# Editing a minibinder against Bcep1808_1605

The starting design was a 78-residue minibinder that lay against its target, the UPF0178 protein Bcep1808_1605 from Burkholderia vietnamiensis, mainly through two short strands and its first helix. All structures and outcomes described here are computed predictions that have not been verified by measurement.

Target sequence: MQIFVDADACPAVIKDMLFRVARRTGICVTLVANQFLRTPPSPHIKALQVPAGFDEADARIVELAQPGDLVVTADIPLAAALLDKGAHPLDPRGNWFSRENIDERLSTRAMMEQLRSAGIDTGGPAPFSARDANAFASQLDRFVARHGKP

Starting binder: MKFKLSEAELEGDDEEAIIGLMKYFFDDALEQDYEDEEELKKELYEFYDAFAKVNPRIAELAKEKVKEVLEEWLKRKQ

In silico complex, binder last:
């Protein structure tokens, strides 16, 4: 089992939790982004820089992910593709994507975009918080305990 | 309230969530492979400094965690 990270929008504290998992367990963590990413020196932590372009990082993550892998992302279309491959997409706020919720999440996003285009204030997304980080930490810990062999 | 952890500024007034996050990092530190006691202390004090800025109760809990983790790590080295 490996961990892939859609790193373009991943909070720094979430990346640090993942780096610590890699060092503690030997589970490989790969960050994928179109920008250069600094990573701690470790044989278990990698950064893949992809070309700048629409969906380049997403395509690479789908290509590399295997059944049973953890993938950290907030991108709903990417999560849908990962579920088709049998991977486990988790957003940085600690919420799992599932077959049961993926259509609802897509529909809710589409509805909110239509409301905003019509001039209705939807409030936007909440700032990333300590509650979000704690929720993610809890889910990461449980997943690693259940699946956490290199 | 705001505090900085791992180069990220975190905010929120959910004290229970902050305690959970603190526990996660201190428990993780105990399981890491440090070269020596000084390397562990440096990281524990960085965590303490981050969490202590939240409020006096969190500061006291973080201080207790530093002591607890250091004692357990030294015990495991025997």
């Amino acid at each position: 089992m490996q961990i892939f990270v859609d790193a373009d929008a991943c909070p720094a504290v979430i990346k640090d939790m993942l780096f610590r998992v890699a060092r503690r367990t030997g589970i490989c963590v790969t960050l994928v982004a179109n920008q250069f990413l600094r990573t701690p020196p470790s044989p278990h932590i990698k950064a893949l820089q992809v070309p700048a372009g629409f969906d380049e990082a997403d395509a690479r993550i789908v290509e590399l992910a295997q059944p049973g892998d953890l993938v950290v992302t907030a991108d709903i279309p990417l999560a849908a593709a990962l579920l088709d491959k049998g991977a486990h997409p988790l957003d940085p706020r600690g919420n799992w994507f599932s077959r049961e919720n993926i259509d609802e999440r897509l529909s809710t996003r589409a509805m909110m975009e239509q409301l905003r285009s019509a001039g209705i204030d939807t409030g936007g997304p909440a700032p990333f918080s300590a509650r979000d980080a704690n929720a993610f930490a809890s889910q990461l810990d449980r997943f690693v305990a259940r699946h956490g062999k290199p | 309230m705001k505090f900085k952890l791992s180069e990220a500024e975190l905010e929120g007034d959910d004290e229970e969530a902050i305690i959970g996050l603190m526990k996660y990092f201190f428990d993780d530190a105990l399981e890491q492979d440090y070269e020596d006691e000084e390397e562990l202390k440096k990281e524990l004090y960085e965590f303490y400094d981050a969490f202590a800025k939240v409020n006096p109760r969190i500061a006291e809990l973080a201080k207790e965690k530093v002591k607890e983790v250091l004692e357990e790590w030294l015990k495991r080295k025997q």

On the binder's strands, Leu5 and Leu10 met target Val13, while Glu11 made a backbone-to-backbone hydrogen bond with target Ala130. Between the strands, Ser6 hydrogen-bonded to target Asp16. The binder's first helix laid Leu21, Tyr24 and Phe25 across a largely nonpolar patch that included target Met17, Ala133 and Ala137. Salt bridges joined binder Asp14 to target Arg131, binder Asp28 to target Arg20 and Arg24, and binder Glu43 to target Arg20.

Each trial edited the best binder so far, called the parent sequence, and was compared with it. Residues belong to the binder unless marked as the target's.

## Trial 1: G12S

According to the structural model, G12S increased binding. Gly12, on the second strand, had made no lasting contact, whereas serine rested against target Ala130, as Leu10 now did too. Serine also restricts the backbone more than glycine and may have steadied the strand. Although Leu5 lost its contact with target Val13, the edit was carried forward.

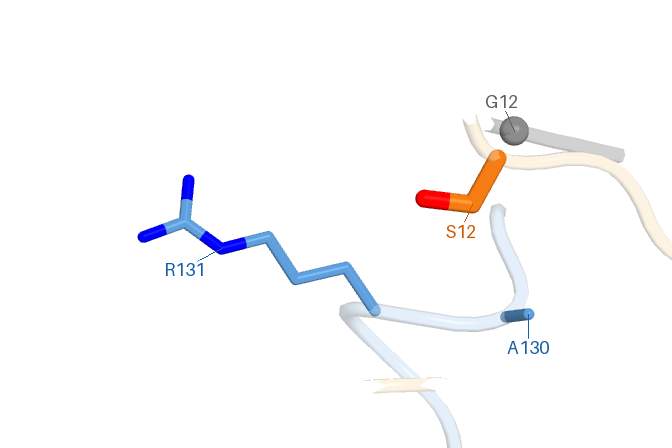
G12S beside target Ala130 and Arg131, with the old side chain in gray, the new one in orange and target residues in blue. Here and below, any dashes link polar atoms that lie close in one sampled model; some don't hold up in repeat predictions, and the text doesn't count them.

## Trial 2: A8L, S12G and Q32F

The modeled complex suggested that A8L, S12G and Q32F together greatly loosened binding. Leu8 reached target Val13 and Phe128, but Gly12 gave up target Ala130. Phe32 leaned on target Arg23 and lost glutamine's hydrogen bond to the backbone of target Arg20, and the whole binder shifted. Undoing G12S probably contributed, though the effects could not be separated. The parent sequence stayed.

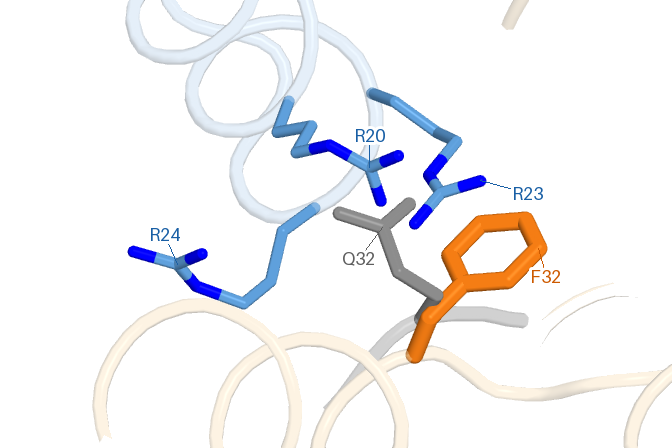
Q32F with target Arg20, Arg23 and Arg24.

## Trial 3: S6N

Introduced into this binder, S6N was a setback for predicted binding and was dropped. Asparagine preserved the hydrogen bond to target Asp16 but lost serine's close fit against target Val13 and Asp16, and Leu10 left target Phe128. The hydrogen bond alone was apparently not enough in this loop.

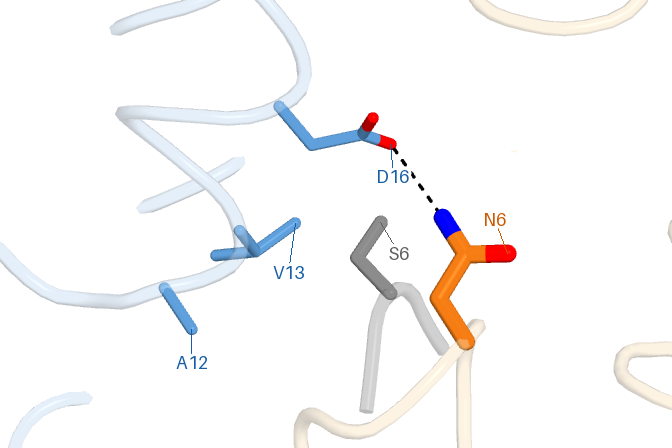
S6N with target Ala12, Val13 and Asp16.

## Trial 4: L21I

L21I was evaluated for its effect on binding, and the prediction was strongly unfavorable. Isoleucine still met target Ala133 and Asn134 and added target Ala130, but the backbone hydrogen bond to target Asn134 disappeared, as did Ser6's bond to target Asp16. Isoleucine branches nearer the backbone than leucine, which may have changed how the helix sat. Leu21 was retained.

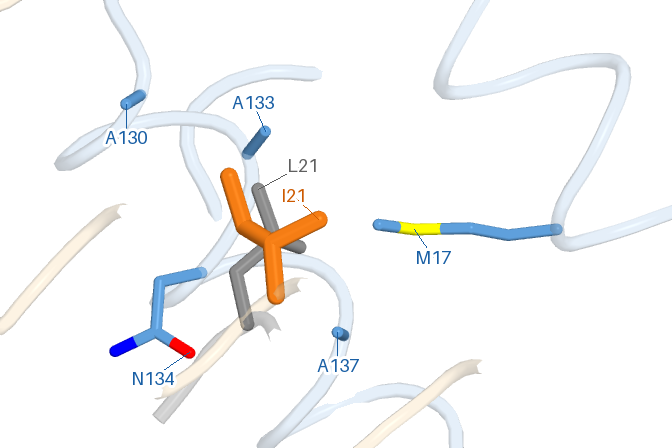
L21I among target Met17, Ala130, Ala133, Asn134 and Ala137.

## Trial 5: E7G, A8Q and I18V

After E7G, A8Q and I18V, the modeled interface was plausibly a little more stable. Ala8 had only grazed target Ala12, whereas Gln8 hydrogen-bonded to the backbone of target Ala12 and Val13. Leu5 also regained target Val13. Position 7 still had no regular partner, and position 18 still just brushed target Ala130. The contacts pointed to Gln8, but no variant isolated A8Q. All three edits entered the parent sequence.

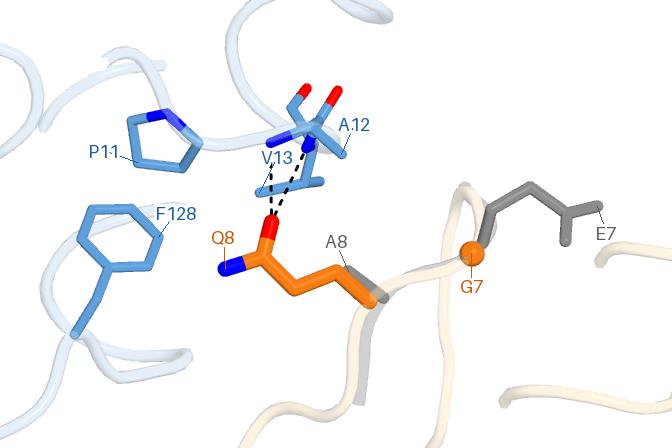
A8Q and E7G with target Pro11, Ala12, Val13 and Phe128.

## Trial 6: F25Y

In the structural model, F25Y left binding essentially unaffected. Phe25 had touched target Val13, Met17 and Arg20, while the more polar tyrosine kept only target Met17. New polar links from Gln32 and Glu43 to target Arg23 may have offset this and the loss of Asp14's salt bridge. The edit was not kept.

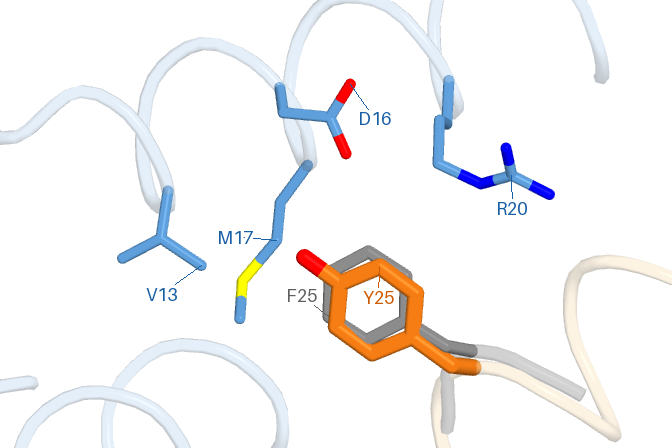
F25Y with target Val13, Asp16, Met17 and Arg20.

## Trial 7: E11F, L21Y and Q32V

Modeling suggested that E11F, L21Y and Q32V loosened binding severely, and they were discarded. The binder could not be placed reliably, so there were no new contacts to interpret. All three original residues had made hydrogen bonds with the target. A bulky tyrosine may have crowded target Ala133 and Asn134, but no single edit could be blamed.

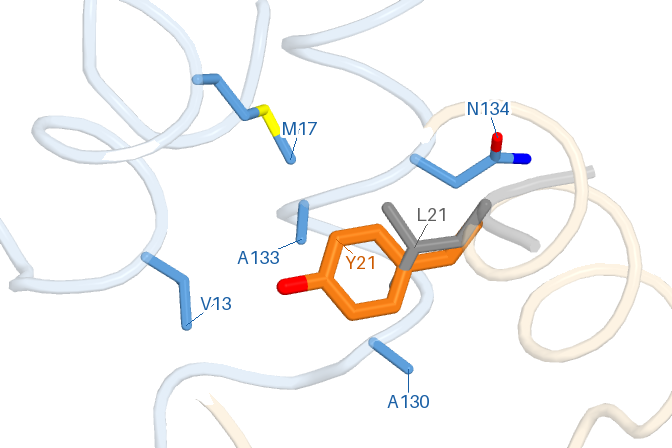
L21Y with target Val13, Met17, Ala130, Ala133 and Asn134.

## Trial 8: S6K

S6K was a slight setback for predicted binding. Like serine, lysine lay against target Val13 and Asp16, and it formed a salt bridge with the latter. It also brought a positive charge close to target Arg20, and that repulsion may have outweighed the attraction. The parent sequence kept Ser6.

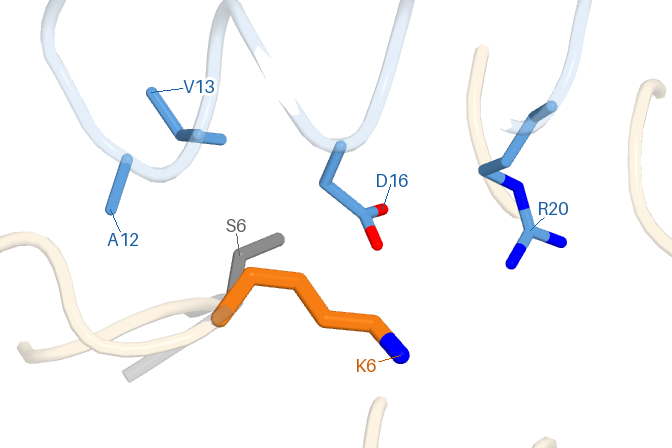
S6K with target Ala12, Val13, Asp16 and Arg20.

## Trial 9: F47I

When F47I was evaluated, its computed effect on binding was slightly favorable. Phe47, on the second helix, had rested against target Arg20, whereas the smaller isoleucine had no persistent target contact. Meanwhile Tyr24 gained target Asp141. Removing the ring may have let the first helix settle, although the contacts at position 47 did not explain the gain. The edit was carried forward.

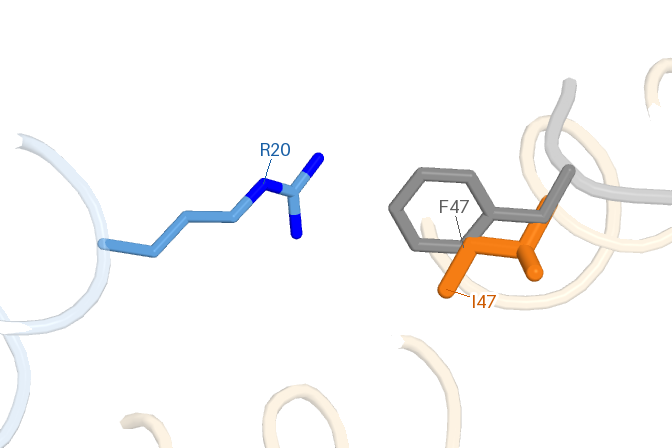
F47I with target Arg20.

## Trial 10: Q8E

The predicted interface after Q8E was plausibly as stable as before. Glutamate, similar in shape to glutamine, also hydrogen-bonded to the backbone of target Ala12 and Val13, while its packing moved from target Val13 to target Ala12. The charge seemed tolerated, but Gln8 stayed.

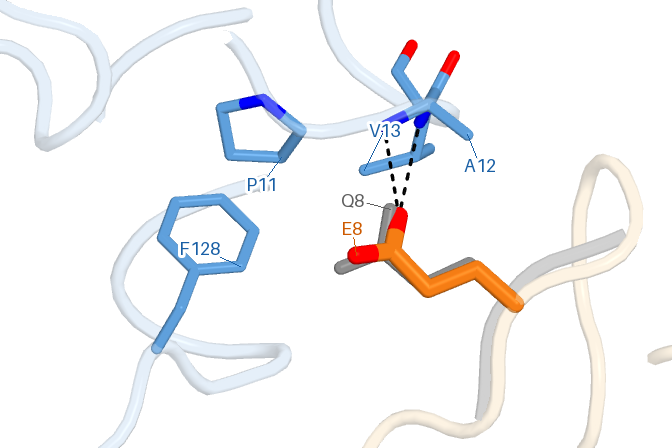
Q8E with target Pro11, Ala12, Val13 and Phe128.

## Trial 11: S6R, E11Y and E31D

According to the model, S6R, E11Y and E31D sharply decreased binding. Arg6, like lysine earlier, paired with target Asp16 but approached the positive target Arg20. Tyr11 kept the backbone bond to target Ala130, added one to target Phe128 and touched target Pro127, while Asp31 still met target Arg24. Leu10, however, lost target Val13 and Ala130, so the extra backbone pairing may have come at the expense of nonpolar packing. The cause remained unresolved, and none of the edits was kept.

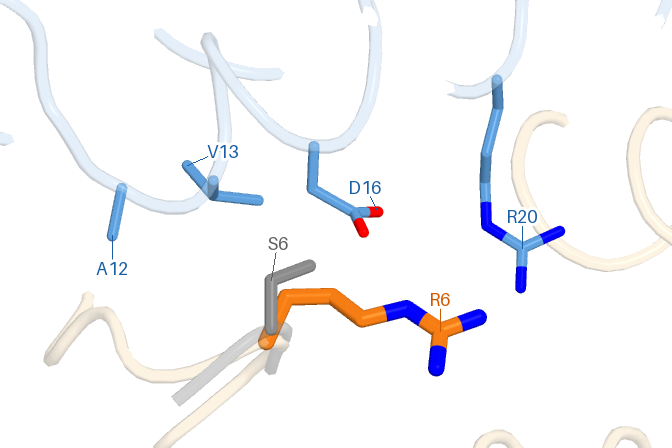
S6R with target Ala12, Val13, Asp16 and Arg20.

## Trial 12: E43D

The modeled complex suggested that E43D did not appreciably change binding. Although one carbon shorter, aspartate still bridged from the second helix to target Arg20, whose long, flexible side chain could presumably accommodate either acid. The parent sequence kept Glu43.

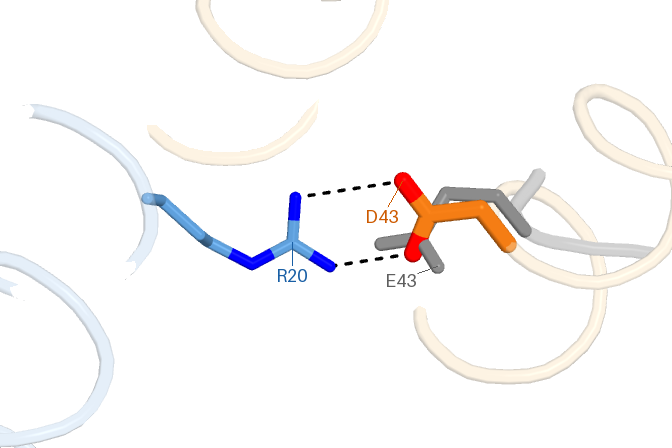
E43D with target Arg20.

## Trial 13: E43D, K53E and P56E

Introduced together, E43D, K53E and P56E were neutral for predicted binding and were not adopted. Asp43 again paired with target Arg20. Positions 53 and 56, on the second and third helices, engaged the target neither before nor after, which probably explained their small effect. A new salt bridge from Asp13 to target Arg131 brought no evident benefit.

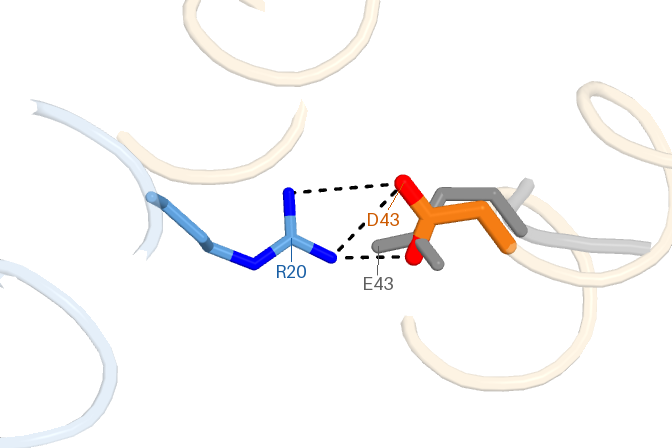
E43D, from the combined edits, with target Arg20.

## Trial 14: L5A

The computed verdict on L5A was strongly unfavorable for binding. Leucine had reached from the first strand to target Val13, which alanine could only skim. Leu10 also lost target Val13 and Ala130, and Leu21 lost its packing against target Asn134. Leu5 therefore seemed to support a wider hydrophobic cluster, and it was retained.

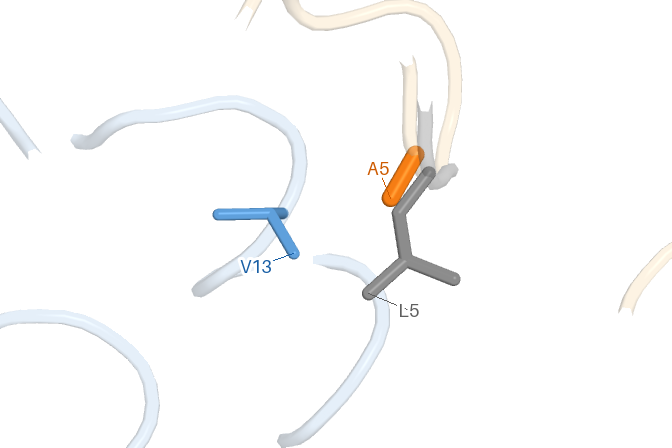
L5A with target Val13.

## Trial 15: S6D

With S6D, the modeled interface was plausibly less stable. Aspartate replaced serine's hydrogen bond to target Asp16 with a probably repulsive meeting of two negative charges. Positions 6, 8 and 10 all lost their packing against target Val13. The edit was dropped.

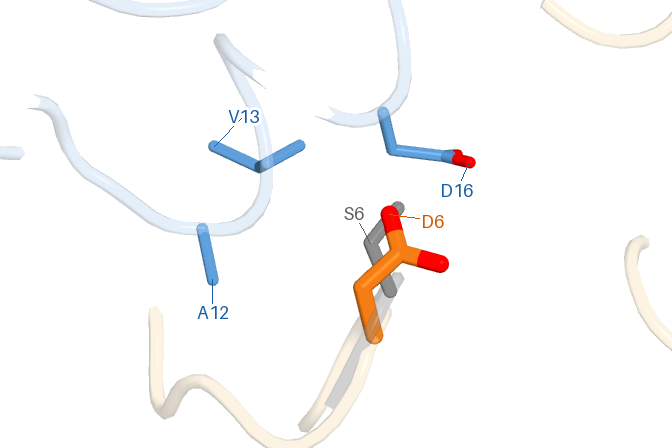
S6D with target Ala12, Val13 and Asp16.

## Trial 16: A17Y

The structural model indicated that A17Y decreased binding. Ala17, on the first helix, had nestled against target Arg131 and Asn134. Tyrosine hydrogen-bonded to the former but lost the latter, and Leu10 slipped from target Val13 and Ala130. The ring may have been too large for so close an approach, and Ala17 stayed.

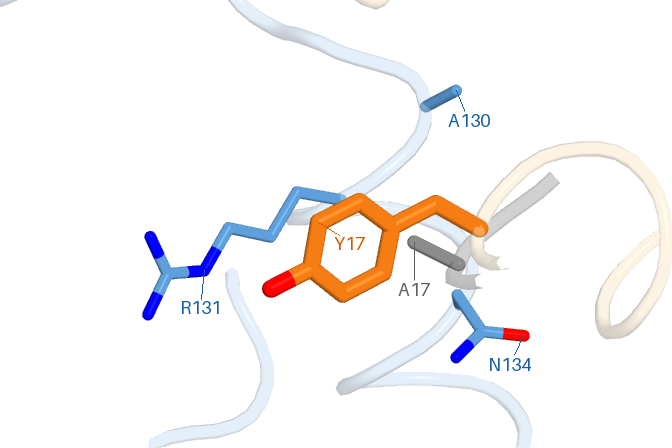
A17Y with target Ala130, Arg131 and Asn134.

## Trial 17: Y24I

The modeled complex suggested that Y24I loosened binding greatly. Tyrosine had spanned target Met17, Ala137 and Asp141, whereas isoleucine reached only target Ala137, and Leu10 again lost target Val13 and Ala130. A short, branched side chain apparently could not replace the broad ring. The edit was rejected.

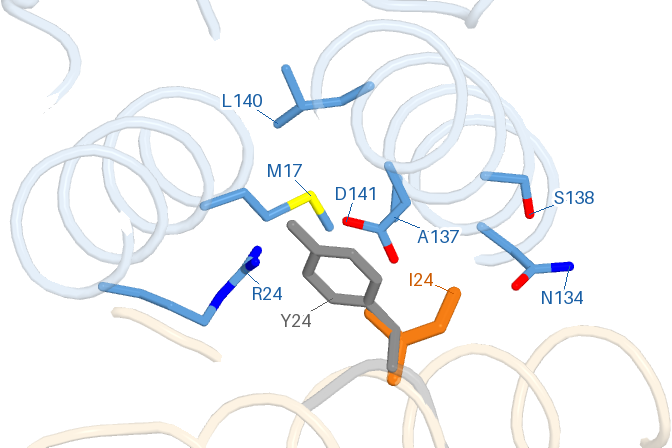
Y24I with target residues including Met17, Ala137, Leu140 and Asp141.

## The design with E7G, A8Q, G12S, I18V and F47I

The best design carried E7G, A8Q, G12S, I18V and F47I. It was predicted to bind far better than the starting design, and its interface was modeled with confidence.

Final binder: MKFKLSGQELESDDEEAVIGLMKYFFDDALEQDYEDEEELKKELYEIYDAFAKVNPRIAELAKEKVKEVLEEWLKRKQ

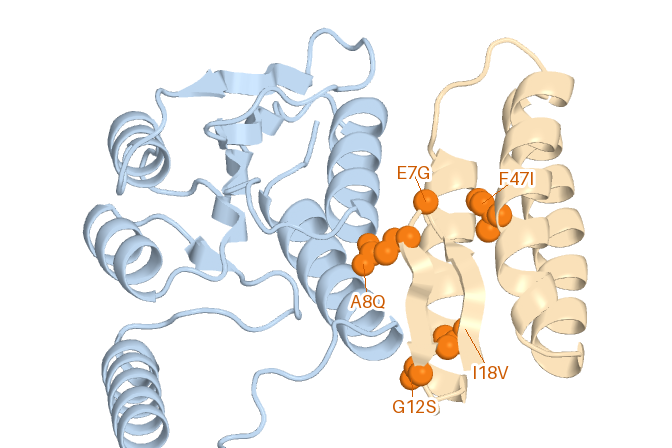
The final complex, with the target in pale blue, the binder in pale orange and side chains that differ from the start as orange spheres.

## What this target wants from a binder

The predictions favored well-fitted hydrophobic side chains: Leu5 and Leu10 around target Val13, Leu21 against target Ala133 and Asn134, and Tyr24 across target Met17, Ala137 and Asp141. Shortening Leu5 to alanine, or putting isoleucine at position 21 or 24, was very costly. Position 25 accepted phenylalanine or tyrosine.

Small residues were favored at three close approaches: serine at position 6 beside target Asp16, serine over glycine at position 12 beside target Ala130, and alanine over tyrosine at position 17. Glutamine or glutamate at position 8 could hydrogen-bond to the target backbone. The best design also kept Glu11's backbone pairing with target Ala130, Gln32's bond to target Arg20, and acids at positions 14, 28 and 43 facing the target's arginines, although none of these was removed by an isolated edit at its own position.

The predictions argued against asparagine or a charge of either sign at position 6, where target Asp16 and Arg20 both lay nearby. They also argued against adding a polar bond at the cost of existing packing, since several variants gained one, lost Leu10's contact with target Val13, and fared worse.